# Shaping a nanobody against a DUF2188 protein

How does a binder recognize a surface that mixes charged and nonpolar groups? The target, a DUF2188 domain-containing protein from Baekduia soli, presents aspartates and arginines alongside aliphatic side chains and aromatic rings, spread over a helix, strands and loops. Covering nonpolar atoms is usually favorable, whereas taking water away from a charge is costly unless a partner replaces it.

Target sequence: MAGAPGRRYRRTMTGHPSVLHVSPGHDGAWVVADDEDRDTQLSRHADASEALRVATERLRRHGGGEVLVHDRYHHVHPHRCAGRV

Starting nanobody (VHH): QVQLVESGGGVVQTGDSLMLSCTVSGHISSDYALGWFRQTPRKQREFVAAILWEVGIKIYGNSVKGRFTVSRDNAKNMVYLRMNSLKPEDTAVYFCAVQLKWNGGSDDPSSYDYWGQGTQVTVSS

A model of the two together, with the target as the first chain:
């Protein structure tokens, strides 16, 4: 664990998040956000599929992690992404 | 314009495993979500499992979590449902279905655009 006392999810030492949220926004867009800073949108997308693609690829490039997918019925579906070599 | 064909149904015993297949024909987009539903005569269609085509995210209904596994073969345009530890309560017609563009919800039958004809699974005591 690097840094402050906490739970399961932290930034890596390089600052890359290891847990991302993909959720529907109020305006019909889909938002990718860092678990540790839910108020800051990392990216916005018109399509759920594109948001998922961006989130999973970001995690794969930076050592892996988890995408928490919020569906429009408020269910959360965790998806673990293995890092690339 | 999408055709879905299920196969692999049959009669099995309690505790057995069975694998269903769904062949997806026609033009396939990376935005597809493929779902499995099941239905008995006395109940509405129940969500079983779904897989998001491009990214491979898998979603399961509560009654099958831990027992069933959904997967896909992109090269063959196929989706599979492996059913382990089958119980009489799993007896149903199983349907493959597709959302042409996943809308953020997987368990609502009305959000699916095309459906297969169904395949019967019967689990004996």
């Amino acid at each position: 664990m690097a840094g402050a006392p906490g739970r399961r999810y932290r930034r890596t030492m390089t600052g890359h998040p290891s847990v991302l949220h993909v959720s529907p926004g109020h305006d019909g867009a889909w938002v990718v956000a860092d678990d540790e800073d839910r108020d800051t949108q990392l990216s916005r997308h018109a399509d759920a599929s594109e948001a998922l693609r961006v989130a999973t690829e970001r995690l794969r490039r930076h050592g892996g992690g988890e995408v928490l997918v919020h569906d429009r019925y408020h269910h959360v579906h965790p998806h673990r992404c293995a890092g690339r070599v | 314009q999408v055709q879905l064909v299920e196969s692999g149904g049959g009669v099995v015993q309690t505790g057995d495993s069975l694998m269903l297949s769904c062949t997806v024909s026609g033009h396939i987009s990376s935005d597809y979500a493929l779902g499995w539903f099941r239905q008995t005569p006395r109940k509405q269609r129940e969500f079983v499992a779904a897989i998001l085509w491009e990214v491979g995210i898998k979603i399961y209904g509560n009654s099958v979590k831990g027992r069933f596994t959904v997967s896909r073969d992109n090269a063959k345009n196929m989706v599979y449902l492996r059913m382990n530890s089958l119980k009489p309560e799993d007896t149903a017609v199983y349907f493959c279905a597709v959302q042409l563009k996943w809308n953020g919800g997987s368990d609502d039958p009305s959000s699916y655009d095309y459906w297969g004809q169904g395949t019967q699974v019967t689990v004996s005591s």

All structures and binding changes here are computed predictions, not laboratory measurements. Residues are numbered sequentially along each chain, without an antibody numbering scheme. Each mutant is made from, and compared with, the best design so far, called the reference.

## CDR3 and the target's loops

What would you predict for target engagement after the binder substitution Lys101→Asn?

Result: Probably weaker engagement. Lys101 lies against target Asp47 and forms a salt bridge with it. Asparagine is shorter and neutral, so losing that pairing is a likely cause, although the mutant cannot be placed reliably on the target. The starting design remains the reference.

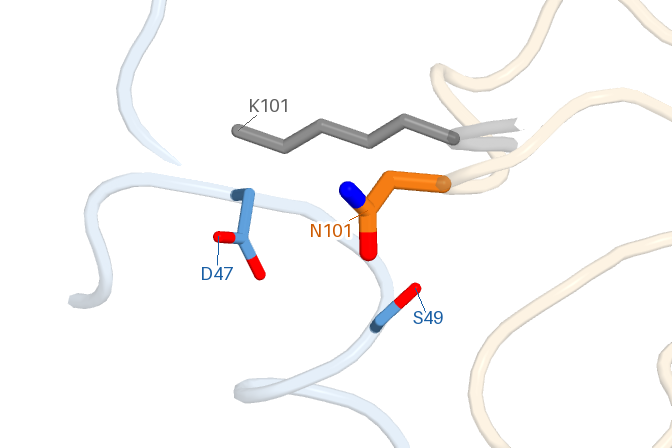
Binder Lys101→Asn with target Asp47 and Ser49, showing the old side chain in gray, the new in orange and target residues in blue. Dashes in these pictures mark polar contacts in a single prediction; some don't hold up in repeat predictions, and the text doesn't count them.

Following Gly105→Asn, how does the binder compare with the reference?

Result: It is predicted to bind comparably. Gly105 only grazes target Arg72 and Tyr73. The mutant's pose is uncertain, so the contacts cannot tell us what the added amide does. Glycine stays.

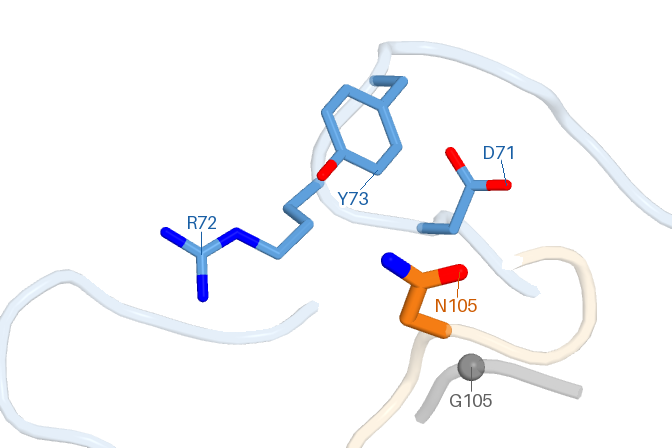
Binder Gly105→Asn with target Asp71, Arg72 and Tyr73.

## CDR2 and the target's helix

A binder with Leu52→Thr engages the target about as well as the reference: true or false?

Result: True, as modelled. Both side chains merely brush the target's own Leu52. Elsewhere, binder Glu54 gains packing and a salt bridge with target Arg53, and binder Val55 reaches target His79. These extra contacts bring no evident net benefit, and the reference stands.

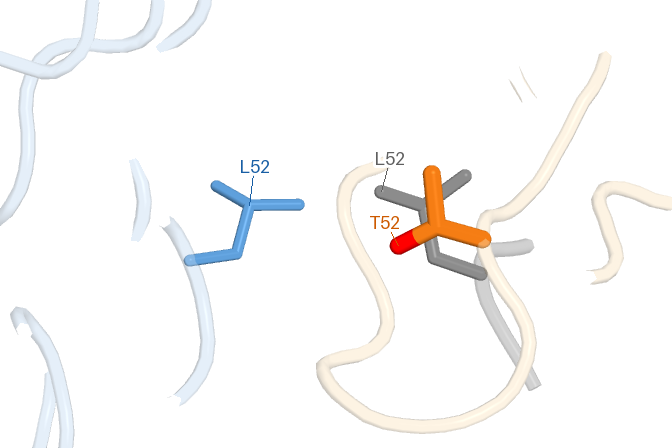
Binder Leu52→Thr with the target's Leu52.

## CDR3 and CDR2 across the site

What is the impact of Asn103→Glu, in CDR3, on binding strength?

Result: Predicted binding strength increases. Asn103 makes a backbone hydrogen bond with target Arg72. Glutamate pairs with that arginine backbone to backbone, adds a salt bridge to it, and rests against both it and target Trp30.

Charge pairing plausibly helps in this setting, but the pose also shifts. Binder Trp53 settles against target Ala48, Ser49 and Leu52, while the binder gives up the Lys101 salt bridge, Trp102's packing on target Leu52 and Gly104's backbone bond to target Arg72. This mutant becomes the reference.

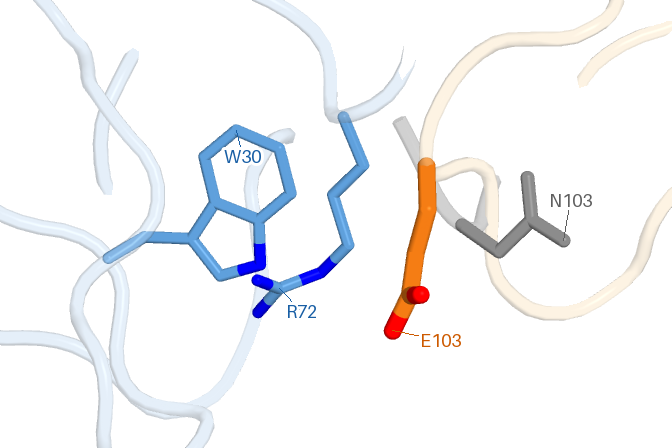
Binder Asn103→Glu with target Trp30 and Arg72.

What consequence do you expect from combining Val55→Ala and Ile59→Phe in CDR2 with Glu103→Tyr in CDR3?

Result: Probably far weaker engagement. In the reference, Val55 sits against target Leu52 and His79, Ile59 against target His77, and Glu103 against target Trp30 and Arg72. The substitutions trim one nonpolar side chain, enlarge another and remove the charge paired with Arg72. No dependable pose emerges, and we cannot apportion blame. None is kept.

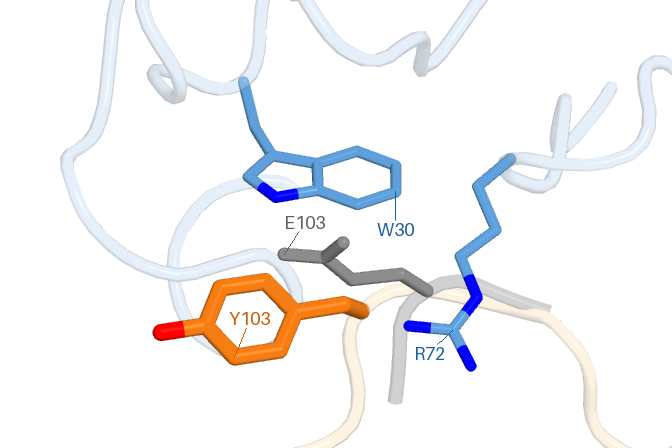
Binder Glu103→Tyr with target Trp30 and Arg72.

After Gly104→Val in CDR3, how does binding compare with the reference?

Result: It is predicted to be far worse, so glycine stays. Gly104 has only glancing contact with target Asp71 and Tyr73, and the mutant has no trustworthy pose. The loop may need glycine's backbone freedom, or it may lack room for a side chain.

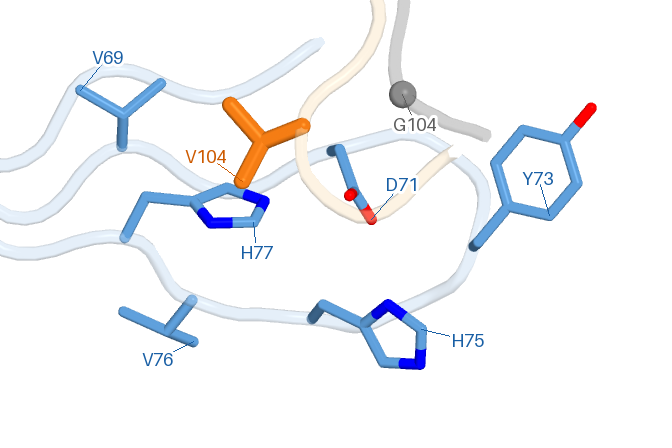
Binder Gly104→Val laid onto the earlier design's pose, with target residues including Val69, Asp71, Tyr73 and His77.

Together, Leu52→Val and Ile57→Phe in CDR2 and Gly105→Phe in CDR3 leave binding about equal: true or false?

Result: False; the mutant is predicted to bind better. Where Ile57 meets only target His79, Phe57 spreads across target Leu52, Val69, His77 and His79. Phe105 leans on target Arg72, replacing glycine's faint contacts with Asp71 and Tyr73. Binder Val52 brushes target Leu52, where its predecessor has no steady contact.

The pose shifts, and binder Trp53 leaves the helix. Binder Val55 and Trp102 gain target Thr56 and Ser49, respectively, and Lys101 recovers its salt bridge. Broader aromatic packing is a reasonable explanation, though this comparison isolates no substitution. All three enter the new reference.

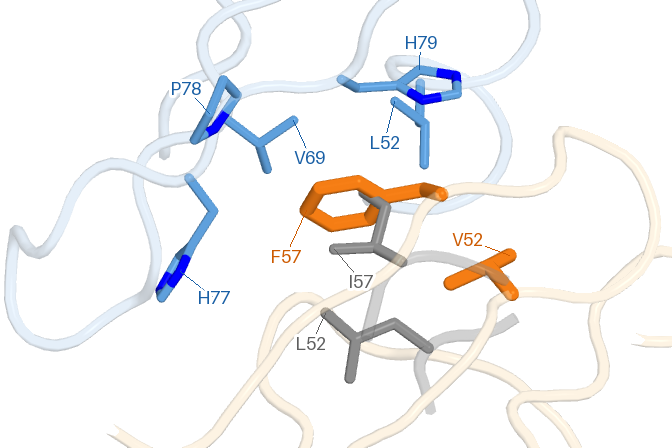
Binder Ile57→Phe and Leu52→Val with target Leu52, Val69, His77, Pro78 and His79.

## CDR3 beside the target's charged residues

How does the conservative binder substitution Lys101→Arg affect binding strength?

Result: Computed binding strength decreases. Arginine preserves the packing and salt bridge with target Asp47, but also brings its positive charge near target Arg53. Repulsion from that neighbor may explain the loss. Lysine is retained.

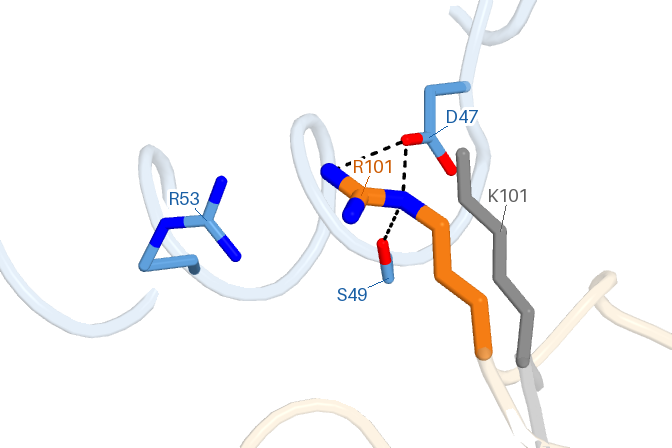
Binder Lys101→Arg with target Asp47, Ser49 and Arg53.

What do you predict for engagement when the binder undergoes Phe105→Gly alone?

Result: Probably far weaker engagement. Packing against target Arg72 gives way to light contact with Asp71 and Tyr73. The pose shifts, separating binder Val55 from target Thr56 and binder Trp102 from target Ser49. In CDR1, Asp31 gains a hydrogen bond to target Ser49 but approaches the like charge of target Asp47.

Even a renewed salt bridge from binder Glu103 to target Arg72 does not compensate. This reversal isolates Phe105 as important in this background, perhaps for holding the pose, and it stays.

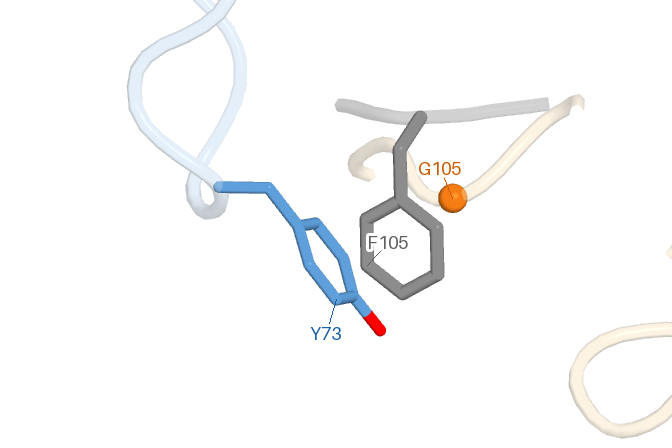
Binder Phe105→Gly with target Tyr73, the old binder laid onto the new pose.

## CDR2 between helix and strands

Following Phe57→Glu, does the binder fare better than the reference, worse or comparably?

Result: Far worse in predicted binding. Phe57 covers target Leu52, Val69, His77 and His79, whereas the mutant cannot be positioned with confidence. A carboxylate would probably pay to shed water on this largely nonpolar patch without replacing the ring's packing. The reference is unchanged.

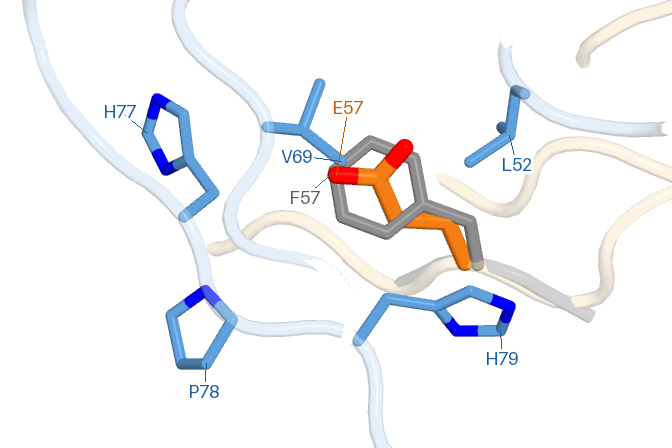
Binder Phe57→Glu laid onto the earlier design's pose, with target Leu52, Val69, His77, Pro78 and His79.

The binder's Phe57→Tyr mutant and the reference bind about equally: true or false?

Result: False; the mutant is expected to bind worse. Tyrosine touches the same target residues, and binder Asp31 gains a hydrogen bond to target Ser49, but binder Ile59 loses target His77. The added hydroxyl may disturb the local fit, so phenylalanine remains.

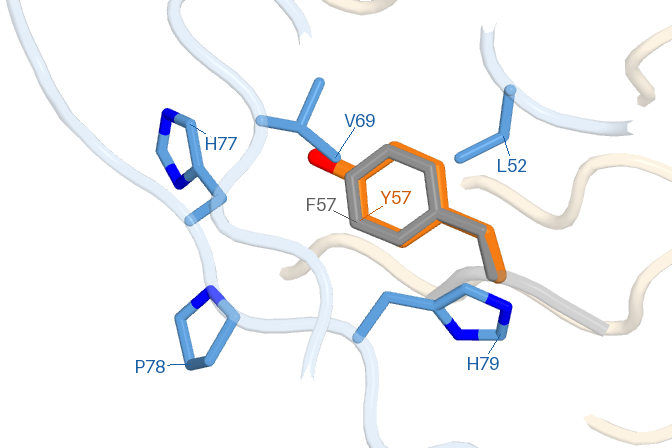
Binder Phe57→Tyr with target Leu52, Val69, His77, Pro78 and His79.

## The middle of CDR3 and the neighboring loops

What does Glu103→Asn, restoring the binder's original residue, do to binding strength?

Result: Predicted binding strength increases. In the current reference, Glu103 no longer has its salt bridge, and either residue only skims target Trp30 and Ala48. The gain appears at binder Phe105, which now also lies against target Pro24, Trp30 and Asp71.

Removing an unpaired charge may let the loop seat that ring more fully. The preferred residue at 103 evidently depends on its surroundings, and this mutant becomes the reference.

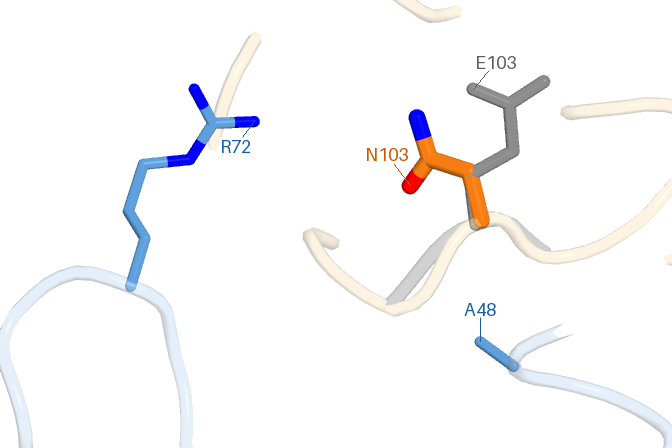
Binder Glu103→Asn with target Ala48 and Arg72.

What happens to engagement with Asp31→Leu in CDR1 plus Gly104→Asn and Asp107→Ala in CDR3?

Result: It is predicted to be far weaker. Asp31 touches and hydrogen-bonds to target Ser49 and forms a salt bridge with target Arg53. Gly104 grazes target Trp30 and Ala48, and Asp107 grazes target Tyr73. Leucine cannot make those polar bonds, and asparagine may strain the loop, but the mutant's pose is unresolved and the causes are inseparable. None is carried forward.

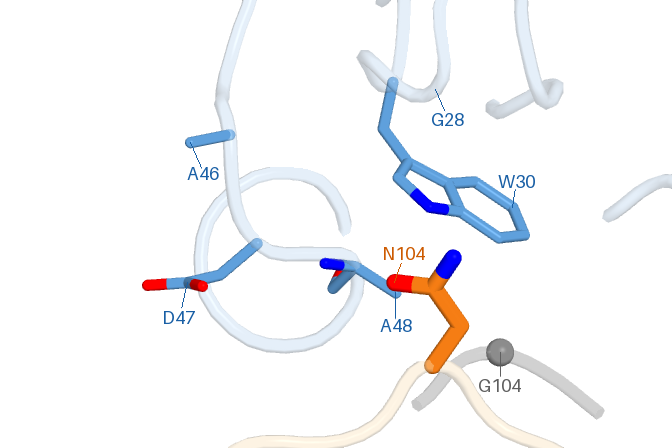
Binder Gly104→Asn laid onto the earlier design's pose, with target Gly28, Trp30, Ala46, Asp47 and Ala48.

With Lys58→Ile in CDR2 and Trp102→Ala and Asn103→Thr in CDR3, how does the binder compare?

Result: Its computed binding is far worse, with no reliable pose. Trp102 spans target Ala48, Ser49, Leu52 and Val69, while Lys58 scarcely reaches target Pro78 and Asn103 skims target Trp30 and Ala48. Losing the large indole is the natural suspect, though it is not tested alone. The reference holds.

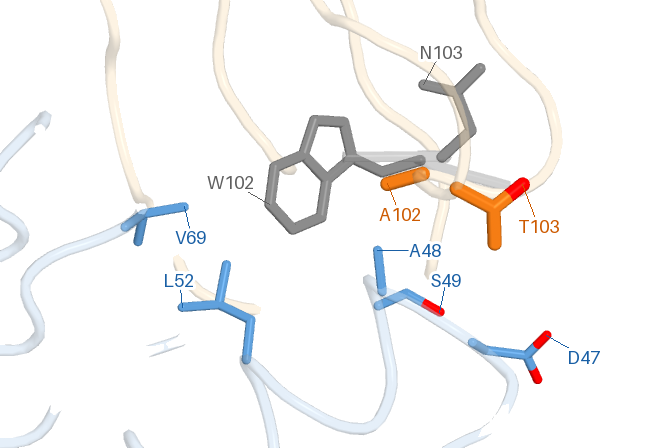
Binder Trp102→Ala and Asn103→Thr laid onto the earlier design's pose, with target Asp47, Ala48, Ser49, Leu52 and Val69.

## The target's strands under CDR2 and CDR3

On its own, the CDR2 substitution Ile59→Phe leaves binding about the same: true or false?

Result: False; modelled binding is far worse. Phenylalanine keeps isoleucine's contact with target His77 and adds Val69. However, binder Phe57 trades target His77 for Val67, binder Val55 loses its backbone hydrogen bond with target His79, and binder Trp102 loses target Ser49. A second ring seems to crowd the first. Isoleucine stays.

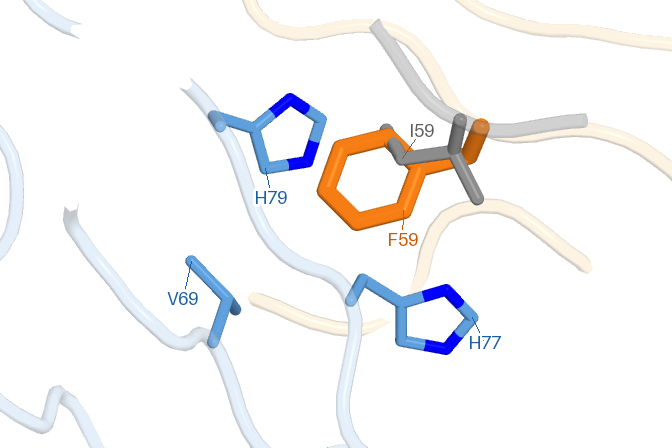
Binder Ile59→Phe with target Val69, His77 and His79.

What effect does Gly104→Asp in CDR3 have on binding strength?

Result: Predicted binding strength falls sharply. Glycine's marginal contacts with target Trp30 and Ala48 do not explain this, and the mutant's placement is uncertain. Since nonpolar valine and charged aspartate both fare badly, space or backbone geometry probably matters more than polarity. Glycine is kept.

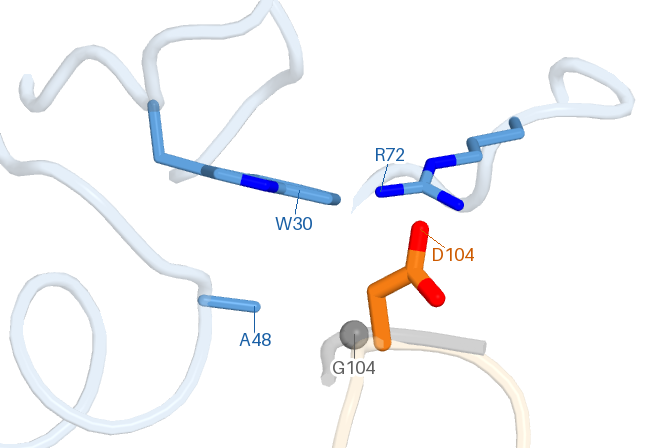
Binder Gly104→Asp with target Trp30, Ala48 and Arg72.

What would you expect Phe57→Met in CDR2 to do to engagement?

Result: Probably weaken it. Methionine still reaches target Leu52, Val69, His77 and His79, and binder Val55 adds packing against His79, so the contacts alone do not explain the loss. A rigid, nonpolar ring may fill this patch better than a flexible chain or a more polar group. Phenylalanine stays.

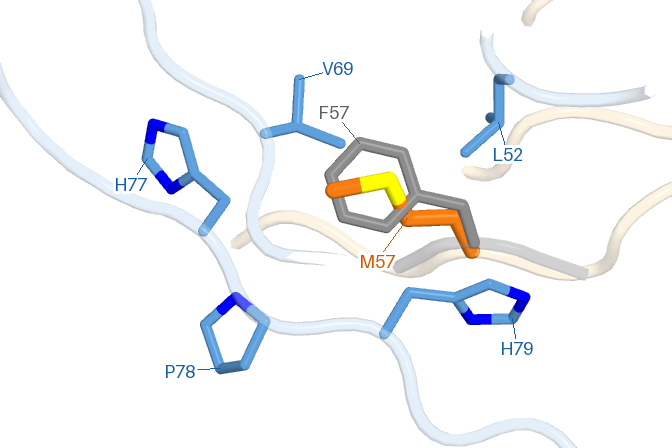
Binder Phe57→Met with target Leu52, Val69, His77, Pro78 and His79.

## The whole interface

The best design carries Leu52→Val, Ile57→Phe and Gly105→Phe, with position 103 back at asparagine. It is predicted to bind far better than the start, and its modelled interface is moderately confident.

Final nanobody: QVQLVESGGGVVQTGDSLMLSCTVSGHISSDYALGWFRQTPRKQREFVAAIVWEVGFKIYGNSVKGRFTVSRDNAKNMVYLRMNSLKPEDTAVYFCAVQLKWNGFSDDPSSYDYWGQGTQVTVSS

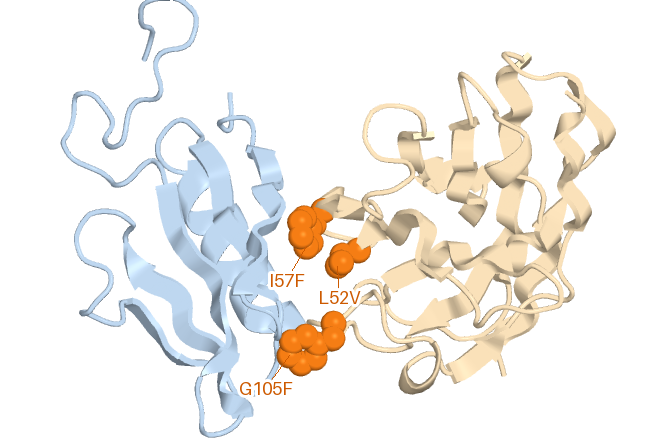
The final complex, with the target pale blue, the binder pale orange and side chains that differ from the start as orange spheres.

What, then, does this target want? The predictions favor aromatic packing from three binder positions: Phe57 across target Leu52, Val69, His77 and His79; Trp102 against the helix and Val69; and Phe105 against target Pro24, Trp30, Asp71 and Arg72. The binder's aliphatic Val55 and Ile59 support them at the helix and target His77, respectively. Charges are matched by binder Asp31 at target Arg53 and binder Lys101 at target Asp47.

The predictions also favor glycine at binder position 104 and, once the phenylalanines are present, asparagine over glutamate at 103. They disfavor charge, a hydroxyl or a flexible chain at 57, phenylalanine at 59, asparagine or arginine at 101, and removal of the ring at 105.